# Side-chain requirements of a nanobody against a bacterial sulfur carrier

A loop phenylalanine is the landmark of the site studied here on the bacterial molybdopterin synthase sulfur carrier subunit. In the starting nanobody, side chains from both CDR2 and CDR3 gathered around it. All structures and binding outcomes described below were computed, and none was measured experimentally.

Target sequence: MSSTVEITVLYFAALREQAGKEQEKIHVAEDCTAAALYEQLSQQYRFTLPQERVRAAVNHAFADWLQPLAANDIVAFIPPVAGG

Starting nanobody: QVQLQESGGGLVQAGGSLRLSCTTSGFTSDDYVLSWFRQAPGEEREFVGAIIVEAGVTDYADSVKGRFTISRDNAKNTFYLQMNSLKTEDTAVYYCAALEEWLDGLYRPEDYAYWGQGTQVTVSS

Predicted structure:
Amino acid sequence: MSSTVEITVLYFAALREQAGKEQEKIHVAEDCTAAALYEQLSQQYRFTLPQERVRAAVNHAFADWLQPLAANDIVAFIPPVAGG
Amino acid sequence: QVQLQESGGGLVQAGGSLRLSCTTSGFTSDDYVLSWFRQAPGEEREFVGAIIVEAGVTDYADSVKGRFTISRDNAKNTFYLQMNSLKTEDTAVYYCAALEEWLDGLYRPEDYAYWGQGTQVTVSS
């Protein structure tokens, strides 16, 4: 049985609108990266922003896209914040 | 209108601590970046650190990482720059600044639309 870990994802700006929620708890594989998670969620919610237009953050600090996620991580994907 | 005002600067000995405040008004939401810059005499303004306000995500210049911390008060109208283990090289005028439209532009003073007037920090040996 492959292990999974539970993380919390926070959505902001356009990503919040496209996901239809501000946050959710998700189970991911132990070796899941922020990049892999963004790809999964982008397909699920049809995000219109490619990864290159977004910054990843883990536990309130900007993170490398290849950073492995750990149990109870708070993951944020932060798009451009301009209004309109 | 958006207004920013720094306070809390002063004279401190090397190794000491000081907390700067940036009082904000005029923002209609948390959709902005609040940053600190500093300028030593004869130098250009230098990025110190930023907070992505809605997300609570911070980033810092390498020269201050581990020593400086940005936070926000519970009333959401004041940001702080806690400066610990101060060095004489930290002597500068410190500015808070705000940016409402960003992707990768946190670090350049010329991209910031709103600025405080600055507060002097002097670290003596």

Residues are numbered sequentially along each chain, without an antibody scheme. Besides that phenylalanine, Phe62, the target offered Phe12 and Arg16, the strand residues Arg55, Ala57 and Ile78, and loop segments around His60 and from Pro80 to Gly83. Each variant was made by mutating the best binder so far, called the reference.

## D31M/A55F/W102F

In the starting binder, Asp31 grazed target Val81, Ala55 rested on Phe12, and Trp102 lay against Ile78 and Val81. The predicted interaction suffered when all three were mutated. No reliable pose emerged, so a cost from shrinking the tryptophan or crowding Phe12 is only an inference.

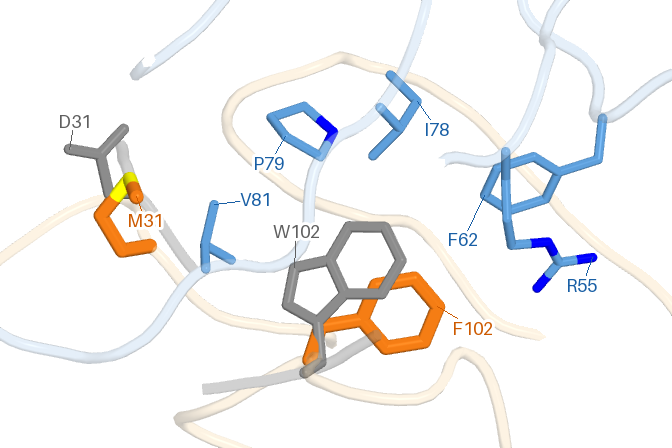
W102F and D31M are shown with target Phe62, Ile78 and Val81, with old side chains gray, new ones orange and target residues blue. Only one of the repeated predictions is pictured each time, with dashes for its possible hydrogen bonds; only those that persist from model to model count as bonds in the text.

## V57L/L106Y

Binder Val57 nestled among target Ala57, His60, Ala61, Phe62 and Ile78, while binder Leu106 met Phe62. Enlarging both left a much weaker predicted binder. The variant could not be placed with confidence, perhaps because the valine's niche had little spare room.

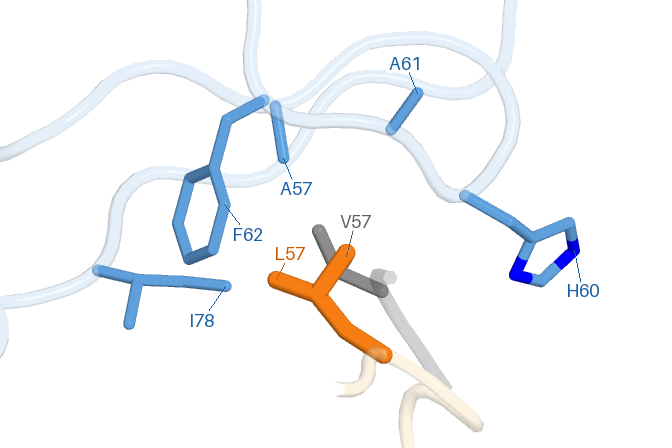
V57L is shown among target Ala57, His60, Ala61, Phe62 and Ile78.

## D31Y/I52Q/E54P

Alongside the peripheral Asp31, this variant changed binder Ile52, which leaned on target Phe62, and Glu54, which touched target Phe12 and formed a salt bridge with Arg16. It was expected to attach far less firmly. Its pose was uncertain, but proline cannot form that bridge, and glutamine may suit an aromatic neighbour poorly.

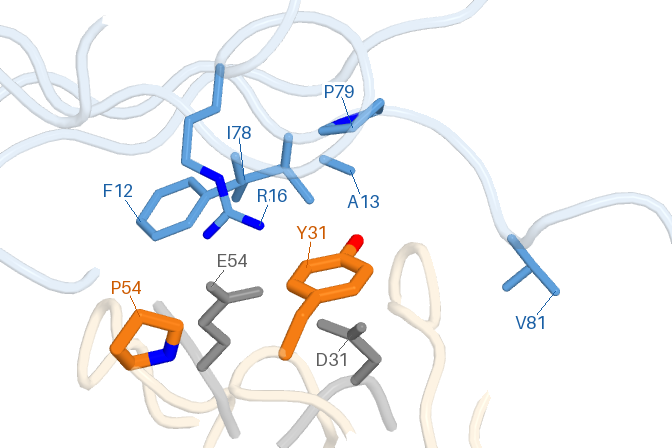
D31Y and E54P are shown with target Phe12, Arg16 and Val81.

## I52N/A55L

In CDR2, Ile52 and Ala55 contacted target Phe62 and Phe12, respectively. The double mutant fell far short of the reference in predicted binding. No dependable contacts were obtained; either polarity beside Phe62 or bulk beside Phe12 could have been responsible.

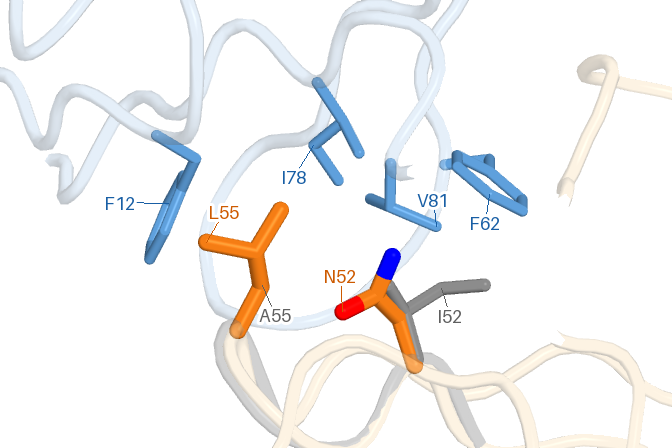
A55L and I52N are laid onto the earlier design's pose beside target Phe12 and Phe62.

## D31I/D59L/D104E

Binder Asp59 lay against target Phe62, whereas Asp31 and Asp104 only brushed target Val81 and Arg55, respectively. Replacing these aspartates gave looser predicted binding. Leucine might seem a natural partner for phenylalanine, but without a trustworthy pose the result remained unexplained.

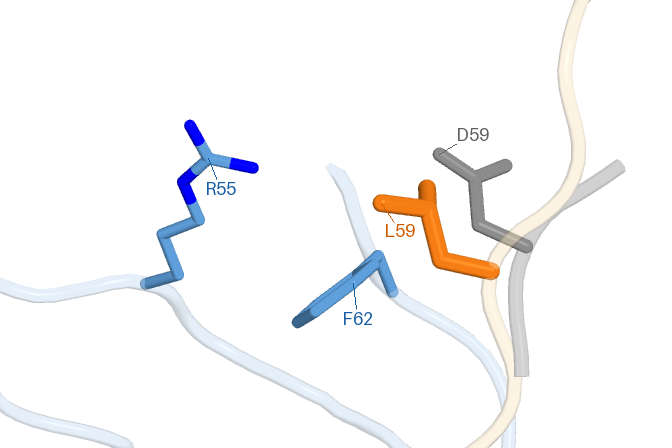
D59L is shown with target Arg55 and Phe62.

## E54V/V57M/W102V

These mutations replaced the binder's salt bridge partner for target Arg16, its valine beside target His60, and its tryptophan on target Ile78 and Val81. The modelled interaction suffered greatly. The complex was poorly defined, plausibly reflecting lost charge pairing, lost aromatic surface or crowding by methionine.

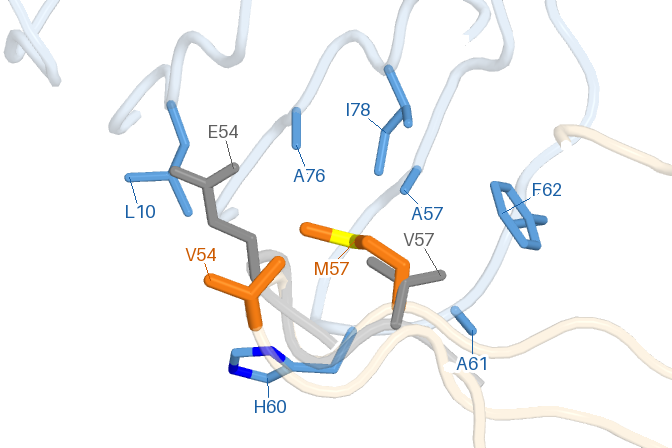
V57M and E54V are shown with target Ala57, His60, Phe62 and Ile78.

## D59V/W102V

Valine replaced both binder Asp59, next to target Phe62, and Trp102, over target Ile78 and Val81. This left a weaker binder in the prediction. No pose was convincing, though valine is probably too short to cover the surface reached by an indole ring.

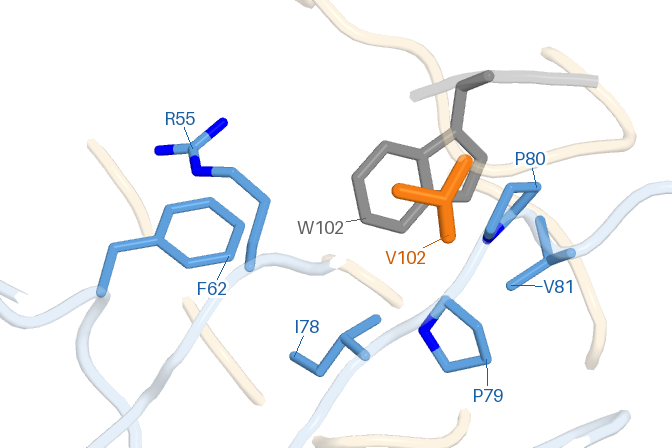
W102V is laid onto the earlier design's pose near target Ile78, Pro80 and Val81.

## A55K/G56L

Binder Ala55 sat on target Phe12, and its neighbour Gly56 skimmed target His60. Carrying lysine and leucine there, the nanobody was predicted to attach much less firmly. Its placement was unresolved, and this stretch of CDR2 may need small residues to fit against the target.

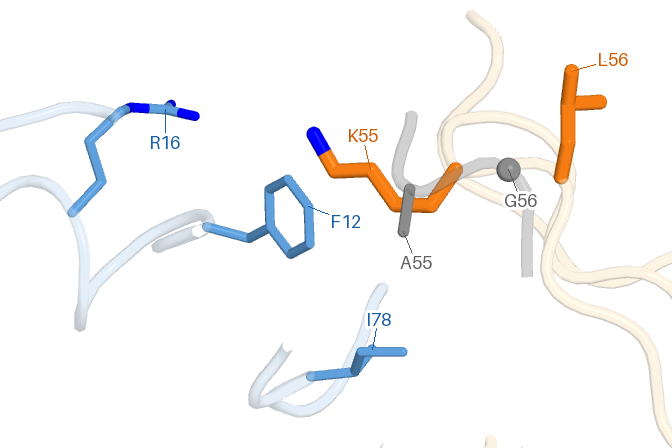
A55K and G56L are shown with target Phe12, Arg16 and Ile78.

## L34M/L106I

Leu34 in CDR1 had no persistent target contact, while Leu106 in CDR3 touched target Phe62. In predicted binding, this pair of mutations far outperformed the reference, and the variant took its place.

Neither Met34 nor Ile106 contacted the target steadily, and binder Trp102 lost its packing against target Ile78. The contacts therefore did not explain the gain. Either mutation might have altered how the binding loops were supported, but neither was tested alone.

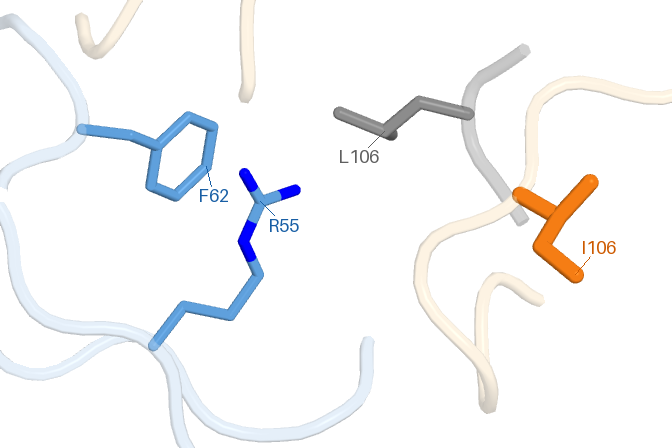
L106I is shown with target Arg55 and Phe62.

## A55V/D59W/E100R

In the new reference, Ala55 met target Phe12, Asp59 met target Phe62, and Glu100 shared a backbone hydrogen bond with target Gly83. Introducing larger residues at all three produced much looser computed binding. No credible pose remained, leaving crowding and charge reversal as possible causes.

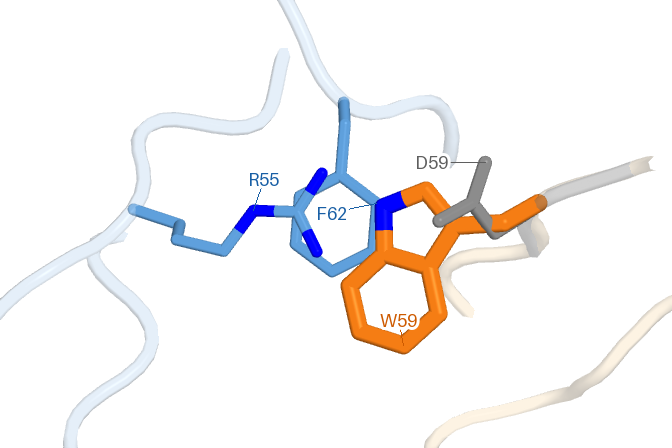
D59W is laid onto the earlier design's pose beside target Arg55 and Phe62.

## I52M/V57Y

Binder Ile52 and Val57 both touched target Phe62, the valine also reaching target Ala57, His60 and Ala61. The predicted interaction suffered severely with this variant. New contacts could not be assigned, but tyrosine, like leucine and methionine before it, may have overfilled the valine's niche.

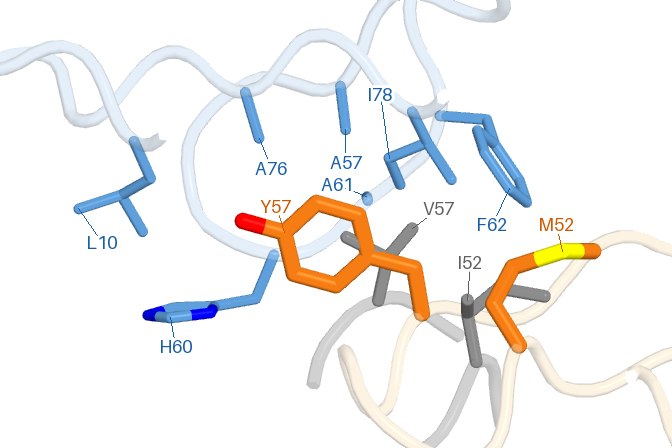
V57Y and I52M are shown with target Ala57, His60, Ala61 and Phe62.

## D31E/E100L/L103G

Binder Asp31 lightly touched target Val81 and Gly83, Glu100 bonded to the target's Gly83 backbone, and Leu103 grazed target Arg53, Pro80 and Val81. The mutations yielded a stronger predicted binder, which became the reference.

Glu31 remained peripheral, and Leu100 kept the backbone bond, which requires no particular side chain. The backbone of Gly103 now formed a hydrogen bond with target Arg55. Removing a loosely engaged leucine may have let CDR3 approach that arginine, although the gain belongs to the three mutations together.

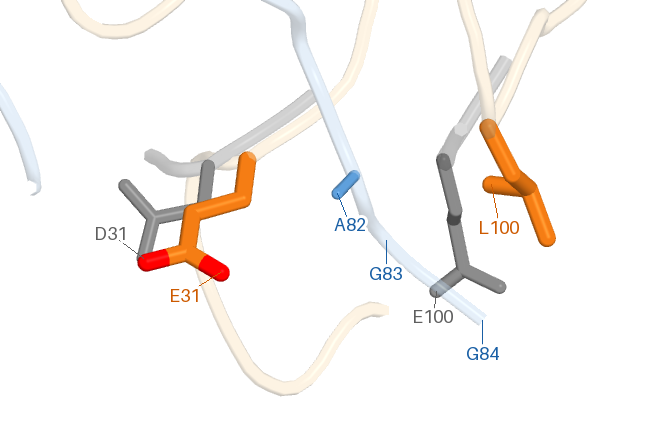
E100L and D31E are shown with target Ala82, Gly83 and Gly84.

## L100R/E101D

Binder Leu100 held the backbone of target Gly83, while Glu101 brushed target Val81 and Gly83. With both replaced, the nanobody was expected to attach far less firmly.

Arg100 lacked the backbone bond, and Asp101 settled against target Gly83. Binder Trp102 left target Phe62 for Ile78 and Pro80, and binder Val57 also gained Ile78. The added packing apparently could not compensate for the lost contacts.

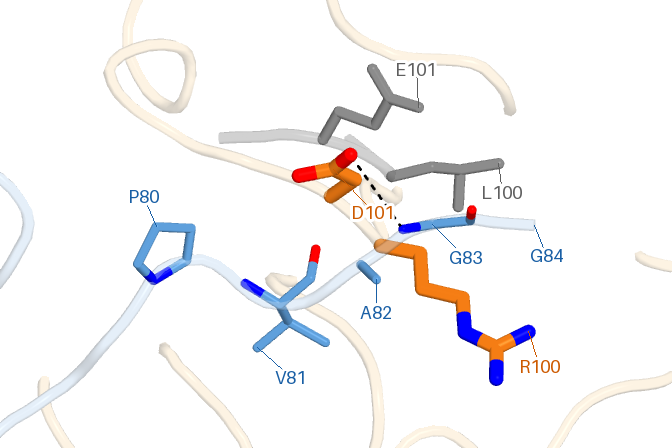
L100R and E101D are shown along target Pro80 to Gly84.

## V57G/D59T

Binder Val57 filled the niche beside target His60 and Phe62, and Asp59 adjoined the same phenylalanine. This variant greatly underperformed the reference in the prediction. It had no reliable pose; glycine probably left the niche empty and loosened CDR2, though threonine may have contributed.

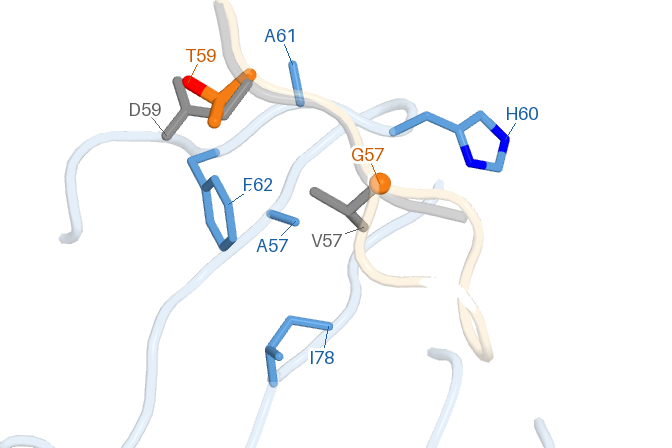
V57G and D59T are laid onto the earlier design's pose near target Ala57, His60 and Phe62.

## E101D/G103L/Y107R

In CDR3, Gly103 bonded to target Arg55, Glu101 skimmed target Val81 and Gly83, and Tyr107 grazed target Phe62. Introducing these mutations gave much looser predicted binding.

Leu103 lay along target Pro80 to Ala82, Asp101 met target Ala82, and Arg107 found no steady partner. Binder Trp102 lost its packing on target Arg55 and Phe62, and Asp104 lost its backbone bond to that arginine. These losses seemingly outweighed new links from binder Glu31, Ile52 and Trp102 to target Arg16, Ile78 and Pro79, respectively.

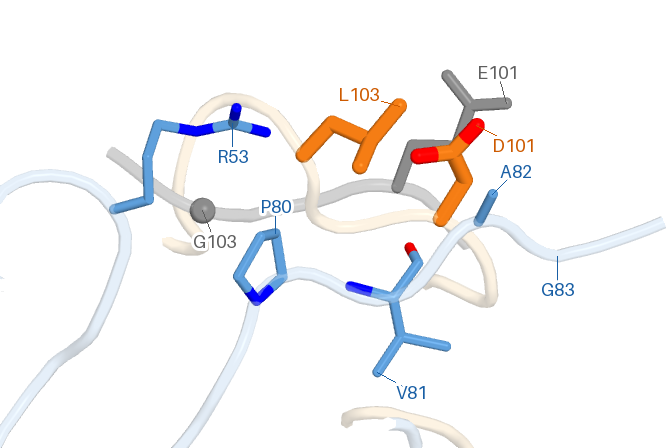
G103L and E101D are shown with target Arg53 and Pro80 to Gly83.

## E31D/E101D

Binder Glu31 and Glu101 made only glancing contacts around target Val81 and Gly83. The computed interaction suffered greatly when both were shortened. Asp31 gained a backbone bond with target Gly83 and Asp101 still grazed Val81, but binder Asp104 lost its bond to target Arg55. Since charge was conserved, side-chain length may have influenced loop shape.

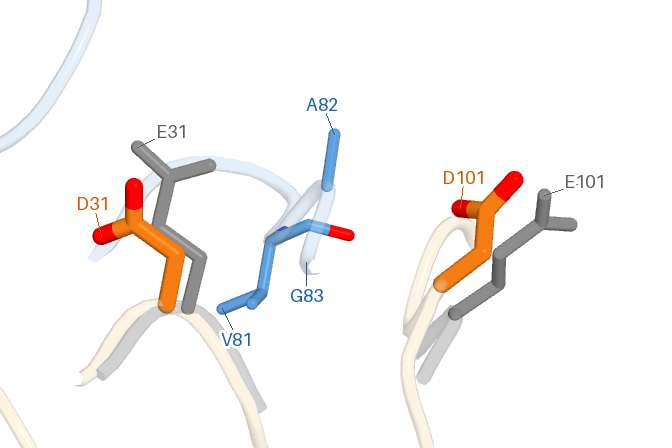
E31D and E101D are shown with target Val81, Ala82 and Gly83.

## L100E/G103L

This variant restored the original residues at binder Leu100 and Gly103, whose backbones bonded to target Gly83 and Arg55, respectively. The reversal left a weaker predicted binder.

Glu100 kept the Gly83 bond, but Leu103 merely brushed target Pro80 and Val81, and neither it nor binder Asp104 bonded to Arg55. This supported a role for backbone contact with the arginine, without separating the two mutations.

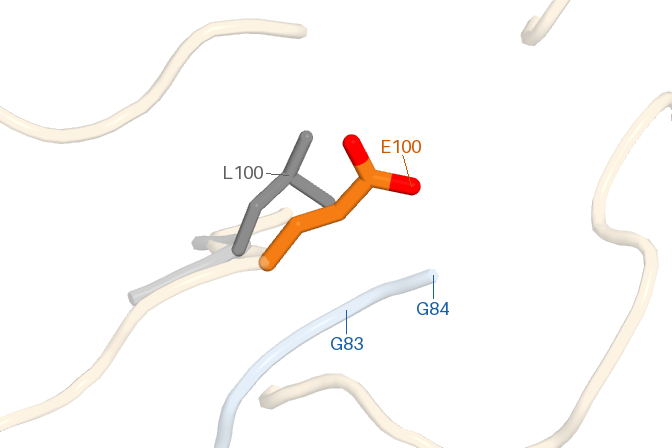
L100E is shown with target Gly83 and Gly84.

## I52L/G105S

Binder Ile52 rested on target Phe62, and Gly105 just reached target Arg55. Carrying both mutations, the nanobody was predicted to attach much less firmly.

Leu52 touched target Phe62 and Ile78, Ser105 had no lasting contact, and binder Glu31 gained a salt bridge with target Arg16. Binder Trp102 again lost Phe62, which may have mattered more than these gains.

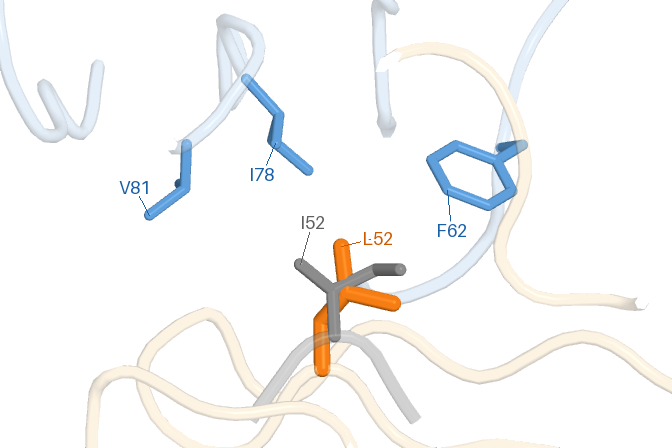
I52L is shown with target Phe62, Ile78 and Val81.

## The design carrying D31E/L34M/E100L/L103G/L106I

The best design combined L34M/L106I with D31E/E100L/L103G. It was predicted to bind far better than the starting nanobody, with a confidently modelled interface.

Final sequence: QVQLQESGGGLVQAGGSLRLSCTTSGFTSDEYVMSWFRQAPGEEREFVGAIIVEAGVTDYADSVKGRFTISRDNAKNTFYLQMNSLKTEDTAVYYCAALLEWGDGIYRPEDYAYWGQGTQVTVSS

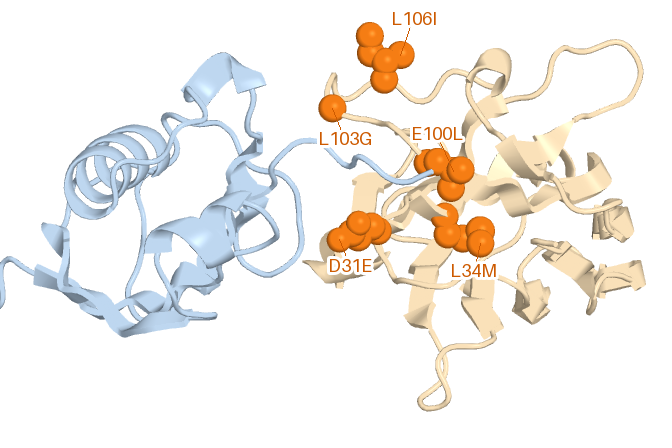
The whole final complex is shown with the target pale blue, the binder pale orange and the side chains that differ from the start as orange spheres.

## What the predictions favor

In CDR2, the predictions favor a close fit around the target's phenylalanines. Binder Ile52, Val57 and Asp59 surround target Phe62, the small Ala55 meets target Phe12, and the acidic Glu54 pairs with target Arg16. The backbone of binder Thr58 bonds to that of target His60.

In CDR3, they favor a large aromatic residue, Trp102, lying against target Arg55, Phe62 and Val81. The loop's backbone also carries the interface, bonding from Leu100 to target Gly83, from Trp102 to target Val81, and from Gly103 and Asp104 to target Arg55. Glycine appears to suit binder position 103, and Met34 and Ile106 are worth keeping together despite their lack of steady target contact.

Because mutations were always combined, the warnings about individual positions are inferences. The predictions disfavor binders that resize Val57, enlarge Ala55, replace Ile52 or Glu54, shrink Trp102, shorten Glu101 or put arginine at position 100. They also argue against gaining contacts elsewhere at the expense of the tryptophan's packing on target Phe62 or the backbone bonds to target Arg55.